The target is a hemerythrin domain-containing protein from Moraxella: MSQSDIFSTLIHHHDIQRKLCQDFQHAITQQDRPKAESAFIPLKNELEAHAAAEERHLYVPVMAFDDGLELSRHAIAEHHEMDEMMAVLSDGRTGDERFFKTAQELIDETCTI

The starting binder is a nanobody, numbered sequentially along its chain: EVQLVESGGGLVQAGGSLRLSCAASGFTGSILISYWYRQAPGKEREWVAAIDSGGSTAYADSVKGRFTISRDNSKNTVYLQMNSLKPEDTAVYYCNVFIKEVKFFADAYWGQGTQVTVSS

Here is the predicted structure of the unmutated complex.
């Protein structure tokens, strides 16, 4: 995989993610749980794809020096934390208060709205 | 919007020196890692050097001892000092910067490139 292919892939995820973040934020602002759940489905898929692309492609050059492995491990740990937040949002048993709080935290940590 | 502007390229005789700059602007987060790449006509883009946020550096074998990557965090600028230049260093040089504006993702940005031509 060439560096230009990796770069193009990550730009594409960034653009898609921004739009999905805006839709999700809109539903959260309205306190509309069904709309938020619907908007979250494609956002979750995109966040997972973006994290996978980062883990596989962004950090490969950093393995050329001593701190590169640690940067990769740190990114993976952060993506695991994000996955835990997404599990809360996907669980239909999550109460509204925790749902909207977790949703806003996820937006704040993944989106540049 | 994030912008990267490379400068400092030009024509130089073999054995000479050039200093490239890459100034990053339009973001609120932090630069996680910066790279220099180069691409000669008809060849694949190749990695040249890297510097991380802690100041650790790495170099391709072909440039070790001749090139030095550095940064000035107050200016969000990364540099490539190129000494003992050879004709085979002729290429367009690109900076590639990973910026972390949100906790869970860093995004990659590329500059437009700056031409370095080393005459024999």
């Amino acid at each position: 995989m060439s560096q230009s292919d990796i770069f193009s892939t990550l730009i594409h995820h960034h653009d898609i993610q921004r739009k999905l973040c805006q839709d999700f934020q809109h539903a959260i602002t309205q306190q509309d749980r069904p709309k938020a759940e619907s908007a979250f489905i494609p956002l979750k898929n995109e966040l997972e794809a973006h994290a996978a692309a980062e883990e596989r492609h962004l950090y490969v050059p950093v393995m050329a020096f001593d701190d590169g492995l640690e940067l990769s491990r740190h990114a993976i740990a952060e993506h695991h934390e994000m996955d835990e937040m997404m599990a809360v949002l996907s669980d239909g048993r999550t109460g509204d208060e925790r749902f909207f709080k977790t949703a806003q935290e996820l937006i704040d940590e993944t989106c540049t709205i | 919007e994030v912008q990267l502007v490379e400068s400092g390229g030009g024509l130089v005789q073999a054995g000479g020196s050039l200093r490239l700059s890459c100034a990053a602007s339009g973001f609120t987060g932090s630069i996680l890692i910066s790279y220099w790449y180069r691409q000669a006509p008809g060849k694949e883009r190749e990695w040249v050097a890297a510097i991380d946020s802690g100041g650790s550096t790495a170099y391709a074998d072909s440039v070790k001892g001749r090139f030095t990557i550095s940064r000035d965090n107050s200016k969000n600028t990364v540099y490539l000092q190129m000494n003992s230049l050879k004709p085979e260093d002729t290429a367009v040089y690109y900076c590639n910067v990973f910026i972390k504006e949100v906790k869970f993702f860093a995004d990659a940005y590329w500059g437009q490139g700056t031409q370095v031509t080393v005459s024999s």

Every structure and binding outcome here comes from prediction; none has been measured.

Problem: The first trial is F105Y. The binder's Phe105, in CDR3, nestles among the target's Leu47, His50, Ala51, Met82 and Thr110. Is this variant predicted to improve on the starting design?

Solution: No, it is a step backward, and the binder can no longer be placed reliably. Tyrosine adds only a hydroxyl, but this largely nonpolar pocket probably lacks the room or a partner for it.

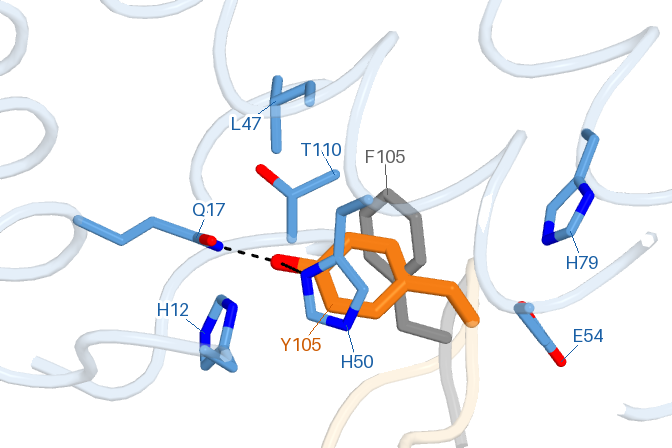
F105Y near the target's Leu47, His50 and Thr110, with the old side chain gray, the new one orange and target residues blue. Here and below, any dashes link polar atoms that lie close in one sampled model; the discussion ignores those that don't recur across predictions.

Problem: The binder's Ile33, in CDR1, rests against the target's Val62. Would one expect I33V to bind less well than the running best?

Solution: No, comparable binding is expected. The shorter valine only grazes the target's Leu58 and Val62, at no clear cost in this setting. Ile33 stays.

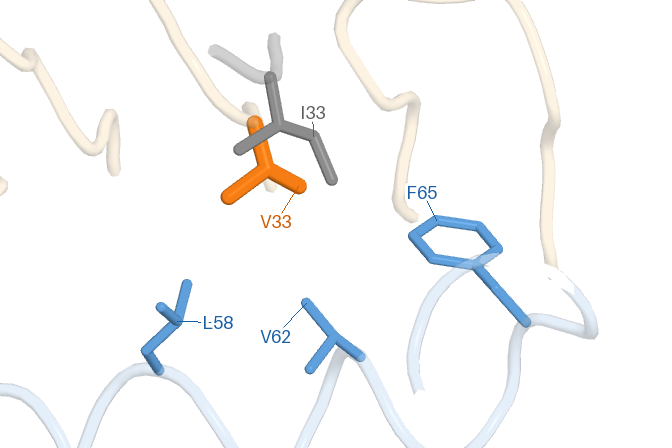
I33V beside the target's Leu58, Val62 and Phe65.

Problem: The binder's Val102, in CDR3, lies against the target's Glu109 and Thr110. Is predicted binding weaker or stronger with V102N?

Solution: Weaker, with no dependable model of the complex. Valine is nonpolar and favors an extended backbone, so asparagine may both fit less snugly and unsettle this stretch of the loop.

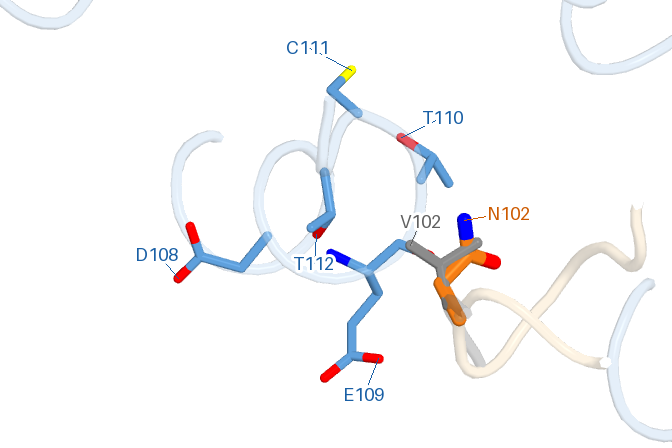
V102N near the target's Glu109, Thr110 and Cys111.

Problem: The binder's Phe104 touches the target's Glu78, Glu81, Met82, Met85, Glu109 and Thr110, and its backbone hydrogen-bonds to His79 and Glu109. Phe105 occupies its pocket next door. Does F104W/F105Q help, hurt or leave predicted binding unchanged?

Solution: It hurts, and the binding arrangement becomes uncertain. Tryptophan may be too bulky and glutamine too polar, though this trial cannot separate the two.

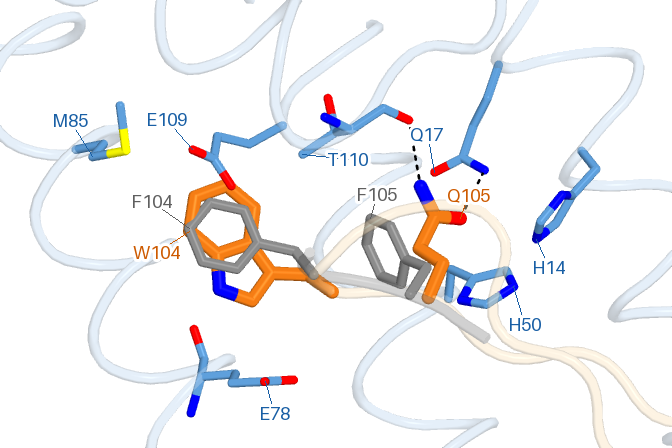
F104W/F105Q among the target's His50, Glu78, Met85 and Thr110.

Problem: The binder's Ala58, in CDR2, touches the target's Phe65. Its Lys103, in CDR3, forms a salt bridge with the target's Glu81 and lies along Glu109, hydrogen-bonded backbone to backbone. Is A58F/K103R predicted to be better, worse or the same?

Solution: Better, and both substitutions carry forward. Phe58 spreads across the target's Val62, Phe65 and Asp67, while Arg103 keeps the lysine's contacts. Nearby, the binder's Trp47 gains the target's Pro61, though Tyr35 and Ala50 give up some packing. Broader coverage of a hydrophobic patch is a plausible reason, but either substitution could be responsible.

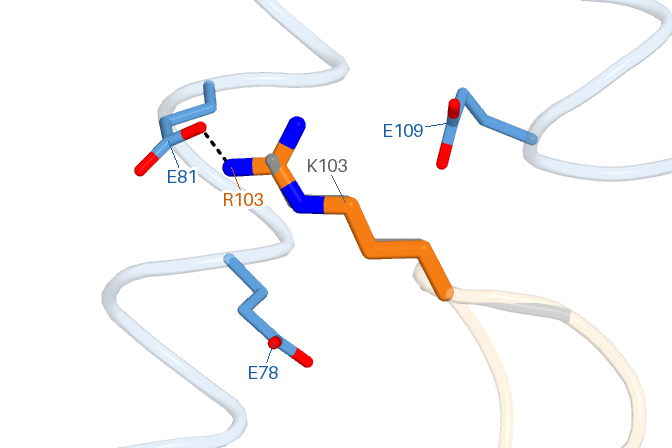
K103R with the target's Glu78, Glu81 and Glu109.

Problem: The binder's Ala108, in CDR3, just brushes the target's Leu10. Is A108G predicted to improve on the running best?

Solution: Yes, and it is kept. Gly108 itself only skims the target's Phe7 and Leu10. The gains lie elsewhere: the binder's Tyr37 hydrogen-bonds to the target's Gln3, Ser56 meets Asp67, and Phe58 reaches Gly68. Glycine's small size and flexible backbone may let the whole binder settle more comfortably.

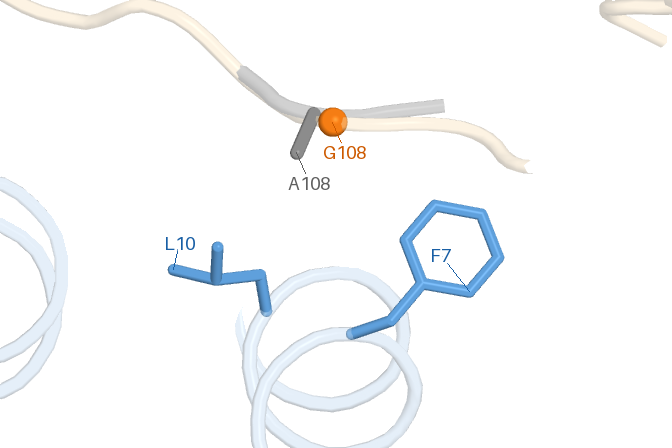
A108G near the target's Phe7 and Leu10.

Problem: The binder's Phe98, in CDR3, leans on the target's Leu58. Would one expect F98L to bind less well than the running best?

Solution: Yes, much weaker binding is expected. Leu98 still touches the target's Leu58, but the binder's Tyr35 loses its hydrogen bond to that residue's backbone. The binder's Ser56 also loses a hydrogen bond to the target's Asp67, and Leu32 parts from Tyr59. Leucine's shape may disturb how its neighbors sit.

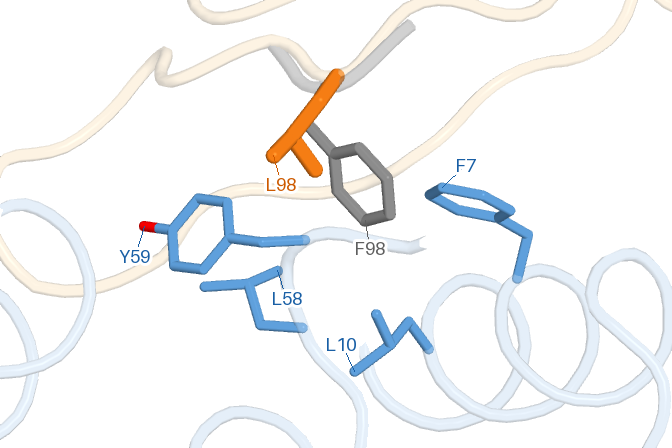
F98L among the target's Phe7, Leu10, Leu58 and Tyr59.

Problem: The binder's Ile33 still touches the target's Val62, and Phe105 now contacts Gln17 as well as its usual pocket. Is predicted binding weaker or stronger with I33V/F105L?

Solution: Weaker. Val33 moves to the target's Leu58. Leu105 keeps His50, Ala51, Met82 and Thr110 but falls short of Gln17 and Leu47. The binder's Ala106 gains a backbone hydrogen bond to the target's His50, while Tyr37 loses its bond to Gln3. Both side chains shrink, and this trial alone cannot say which is costly.

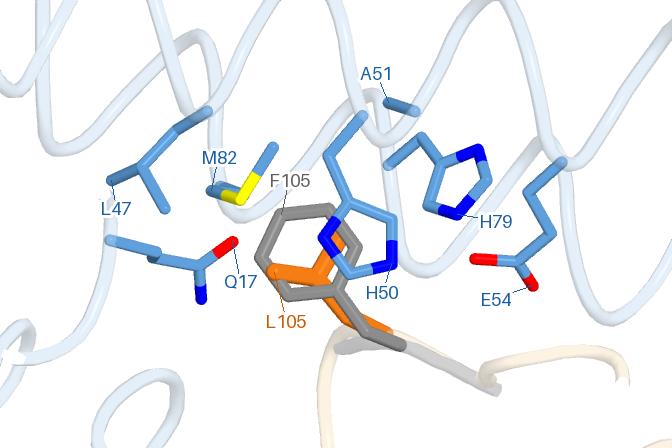
F105L among the target's Gln17, Leu47, His50, Ala51 and Met82.

Problem: The binder's Phe104 spans the target's surface from Glu78 and Met85 across to Glu109 and Thr110. Does F104I help, hurt or leave predicted binding unchanged?

Solution: It hurts badly. Ile104 preserves the backbone hydrogen bonds but no longer reaches the target's Glu81 or Met85. Farther off, the binder's Tyr35 loses its hold on the target's Leu58 and Pro61. Being hydrophobic is apparently not enough here; the site seems to suit the reach and flat face of a phenyl ring.

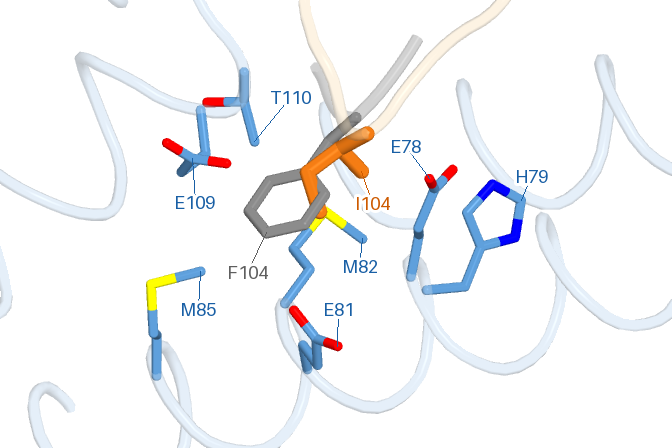
F104I with the target's Glu78, Glu81, Met82, Met85 and Glu109.

Problem: The binder's Val102 contacts the target's Glu109, Thr110 and Cys111, while Arg103 pairs with Glu81 and bonds to the backbone of Glu109. Is V102P/R103T predicted to be better, worse or the same?

Solution: Far worse, and no trustworthy complex emerges. Threonine cannot form the salt bridge, and proline may bend the loop where the two backbones meet. Either could account for the loss.

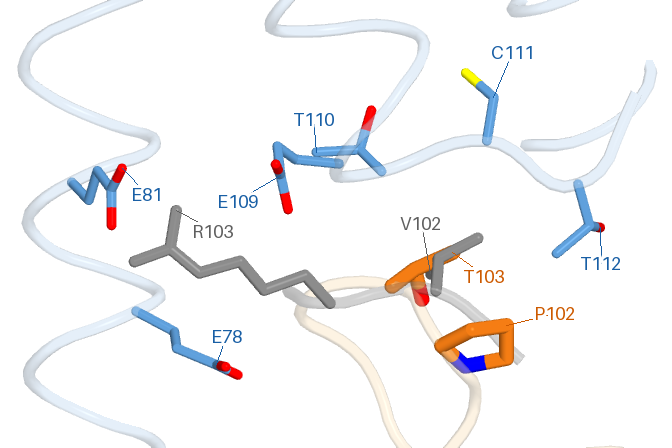
V102P/R103T near the target's Glu81, Glu109, Thr110 and Cys111.

Problem: This trial puts I33V into a running best that carries Phe58, Arg103 and Gly108. The binder's Ile33 touches the target's Val62. Is the variant predicted to be an improvement?

Solution: No, it is a step backward. Val33 contacts the target's Leu71 instead, the binder's Trp47 leaves the target's Pro61, and Tyr37 loses its bond to Gln3. The same substitution was neutral earlier, so its cost seems to depend on the rest of the binder. It could also explain the setback with I33V/F105L.

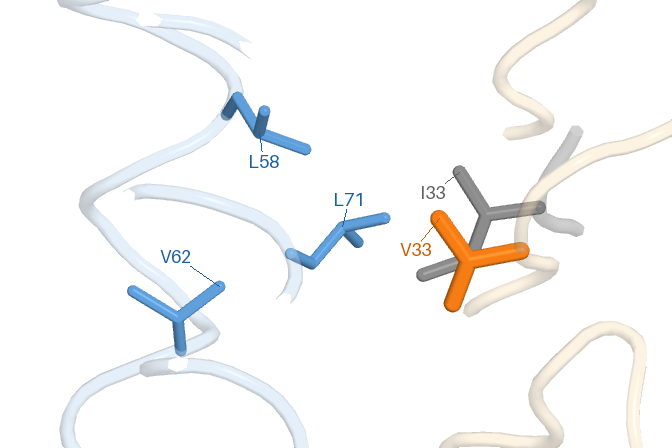
I33V beside the target's Leu58, Val62 and Leu71.

Problem: The binder's Phe98 remains against the target's Leu58. Would one expect F98I to bind less well than the running best?

Solution: No, better binding is expected, and Ile98 is kept. It still touches the target's Leu58, and the binder's Ile33 gains Leu71, although contacts with the target's Gln3 and Tyr59 slip away. The contacts do not fully explain why isoleucine and leucine fare so differently. Branching nearer the backbone may fit better, and this time the binder's Tyr35 keeps its hydrogen bond.

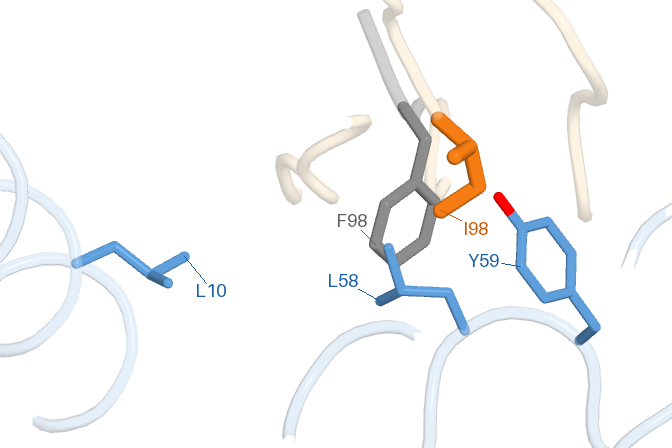
F98I among the target's Leu10, Leu58 and Tyr59.

Problem: The binder's Ile33 now touches the target's Val62 and Leu71, and Phe58 covers Val62, Phe65 and Asp67. Is predicted binding weaker or stronger with I33V/F58Y?

Solution: Neither, so the running best stands. Val33 trades the target's Val62 for Tyr59. Tyr58 keeps the ring's contacts and adds a hydrogen bond to the backbone of the target's Gly68. The effects may cancel, or both may be small, since a new hydrogen bond often just replaces one made to water.

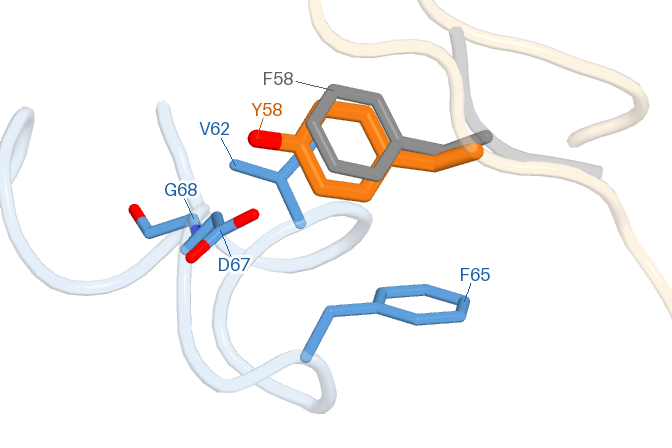
F58Y with the target's Val62, Phe65, Asp67 and Gly68.

Problem: The binder's Gly108 makes only glancing contact with the target's Leu10 and Leu58. Does G108I help, hurt or leave predicted binding unchanged?

Solution: It hurts a great deal. Ile108 does press against both leucines, but the binder's Tyr35 loses its hydrogen bond, Trp47 and Phe58 lose packing, and Asp107 ends up near the target's like-charged Glu54. With glycine beating both alanine and isoleucine, bulk here probably pushes other contacts out of place.

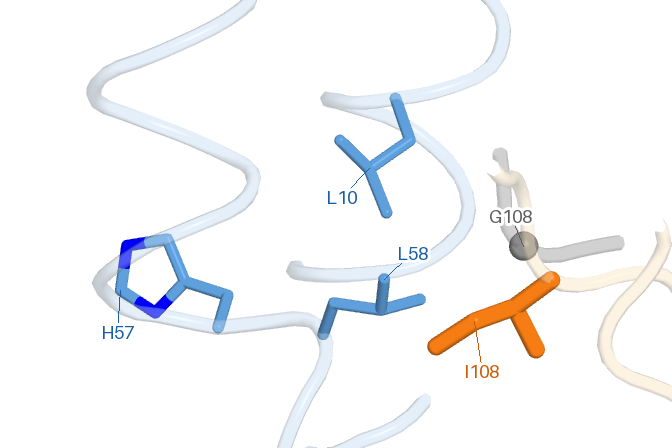
G108I near the target's Leu10, His57 and Leu58.

Problem: The binder's Phe58 lies over the target's Val62, Phe65 and Asp67, and Phe105 sits among Leu47, His50, Ala51, Met82 and Thr110. Is F58M/F105L predicted to be better, worse or the same?

Solution: Better, and both carry forward. Met58 lets go of the target's Asp67 and Leu105 of Leu47, but each keeps its other partners. The binder's Tyr35 and Trp47 close in on the target's Val62, and Ala106 gains a backbone hydrogen bond to His50, as it did with Leu105 before. Slimmer hydrophobic side chains may allow a closer fit, though neither substitution is tested alone.

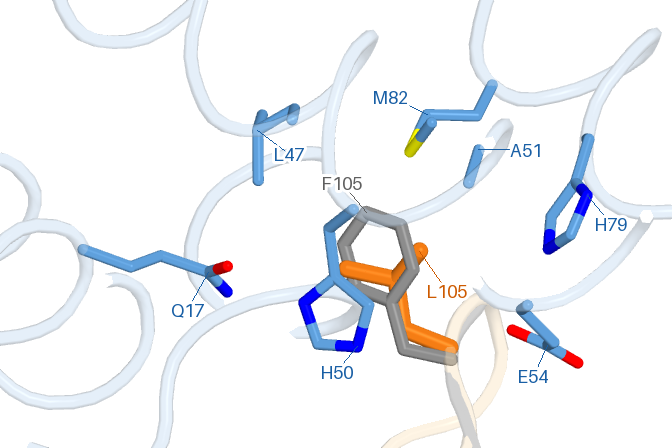
F105L among the target's Leu47, His50, Ala51 and Met82.

Problem: The binder's Tyr35, in CDR1, hydrogen-bonds to the backbone of the target's Leu58 and rests on Pro61 and Val62. Its Asp52, in CDR2, sits near the target's similarly negative Asp67. Is Y35K/D52N predicted to improve on the running best?

Solution: No, it is a large step backward, and the binder shifts position. Asn52 hydrogen-bonds to the target's Asp67 and touches Phe65 and Leu71, but Lys35 ends up at Phe7, and the binder's Trp47 leaves the target's Pro61 and Val62. Losing the tyrosine plausibly outweighs any relief of charge repulsion, though the two effects are not separated.

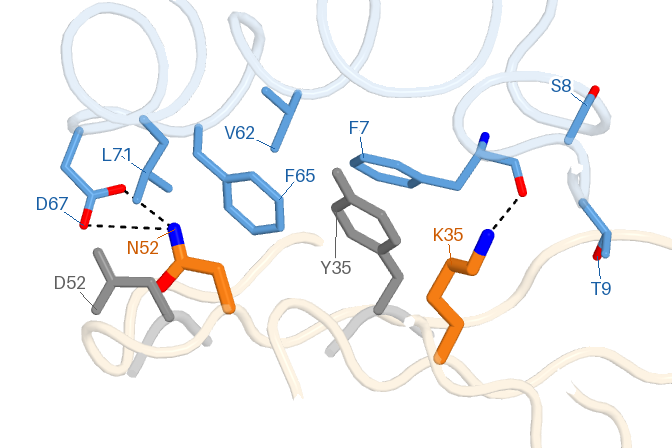
Y35K/D52N with the target's Phe7, Val62, Phe65, Asp67 and Leu71.

Problem: The binder's Asp107, in CDR3, hydrogen-bonds to the target's His50. Would one expect D107G to bind less well than the running best?

Solution: Yes, far weaker binding is expected, and the complex can no longer be modelled with confidence. Glycine removes the hydrogen-bonding side chain and, next to Gly108, may leave the loop too floppy.

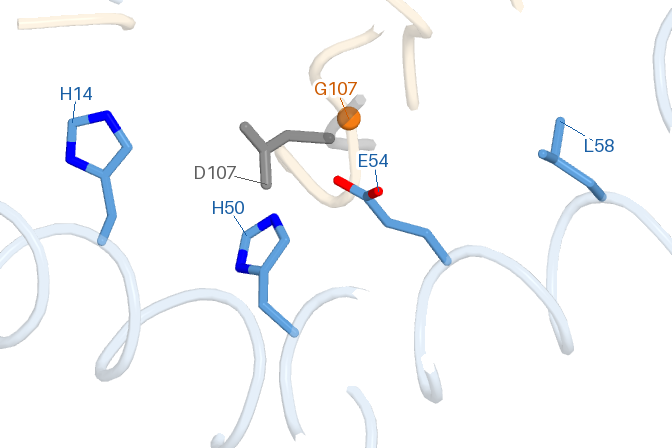
D107G near the target's His14, His50 and Glu54.

The best design overall carries A58M/F98I/K103R/F105L/A108G. It has a confidently modelled interface and is predicted to bind far better than the starting design: EVQLVESGGGLVQAGGSLRLSCAASGFTGSILISYWYRQAPGKEREWVAAIDSGGSTMYADSVKGRFTISRDNSKNTVYLQMNSLKPEDTAVYYCNVIIKEVRFLADGYWGQGTQVTVSS

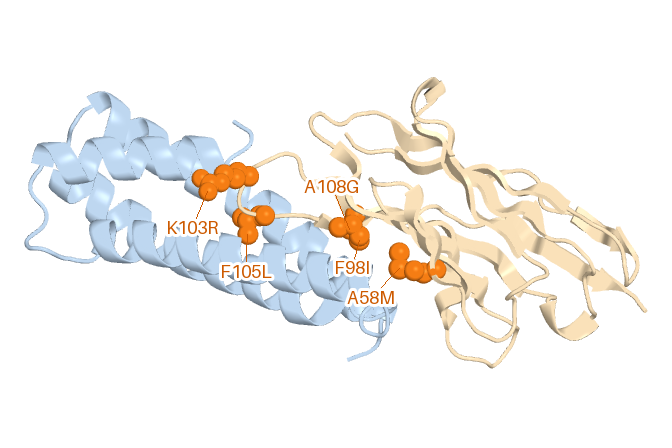
The final complex, with the target pale blue, the binder pale orange and the side chains that differ from the start as orange spheres.

For this target, the predictions favor a closely fitted CDR3. The binder's position 104 wants phenylalanine against the target's Met82 and Met85, and position 105 wants a nonpolar leucine or phenylalanine beside Ala51. Around them, the favored binder keeps Val102, a positive side chain at 103 for the target's Glu81, and Asp107 for its His50. Lys100, never varied, pairs with the target's Glu78. Position 108 does best as glycine.

The predictions also favor hydrophobic cover over the target's Leu58, Pro61, Val62 and Phe65, supplied by the binder's Ile33, Tyr35, Trp47, Ile98 and a sizable residue such as methionine at 58. The hydrogen bond from the binder's Tyr35 to the backbone of the target's Leu58 looks worth protecting, since it disappears in several of the largest setbacks.

They disfavor polar groups at binder positions 102 and 105, isoleucine at 104, leucine at 98, glycine at 107 and bulk at 108. A substitution that adds contacts of its own is best judged by what it costs the rest of the modelled interface.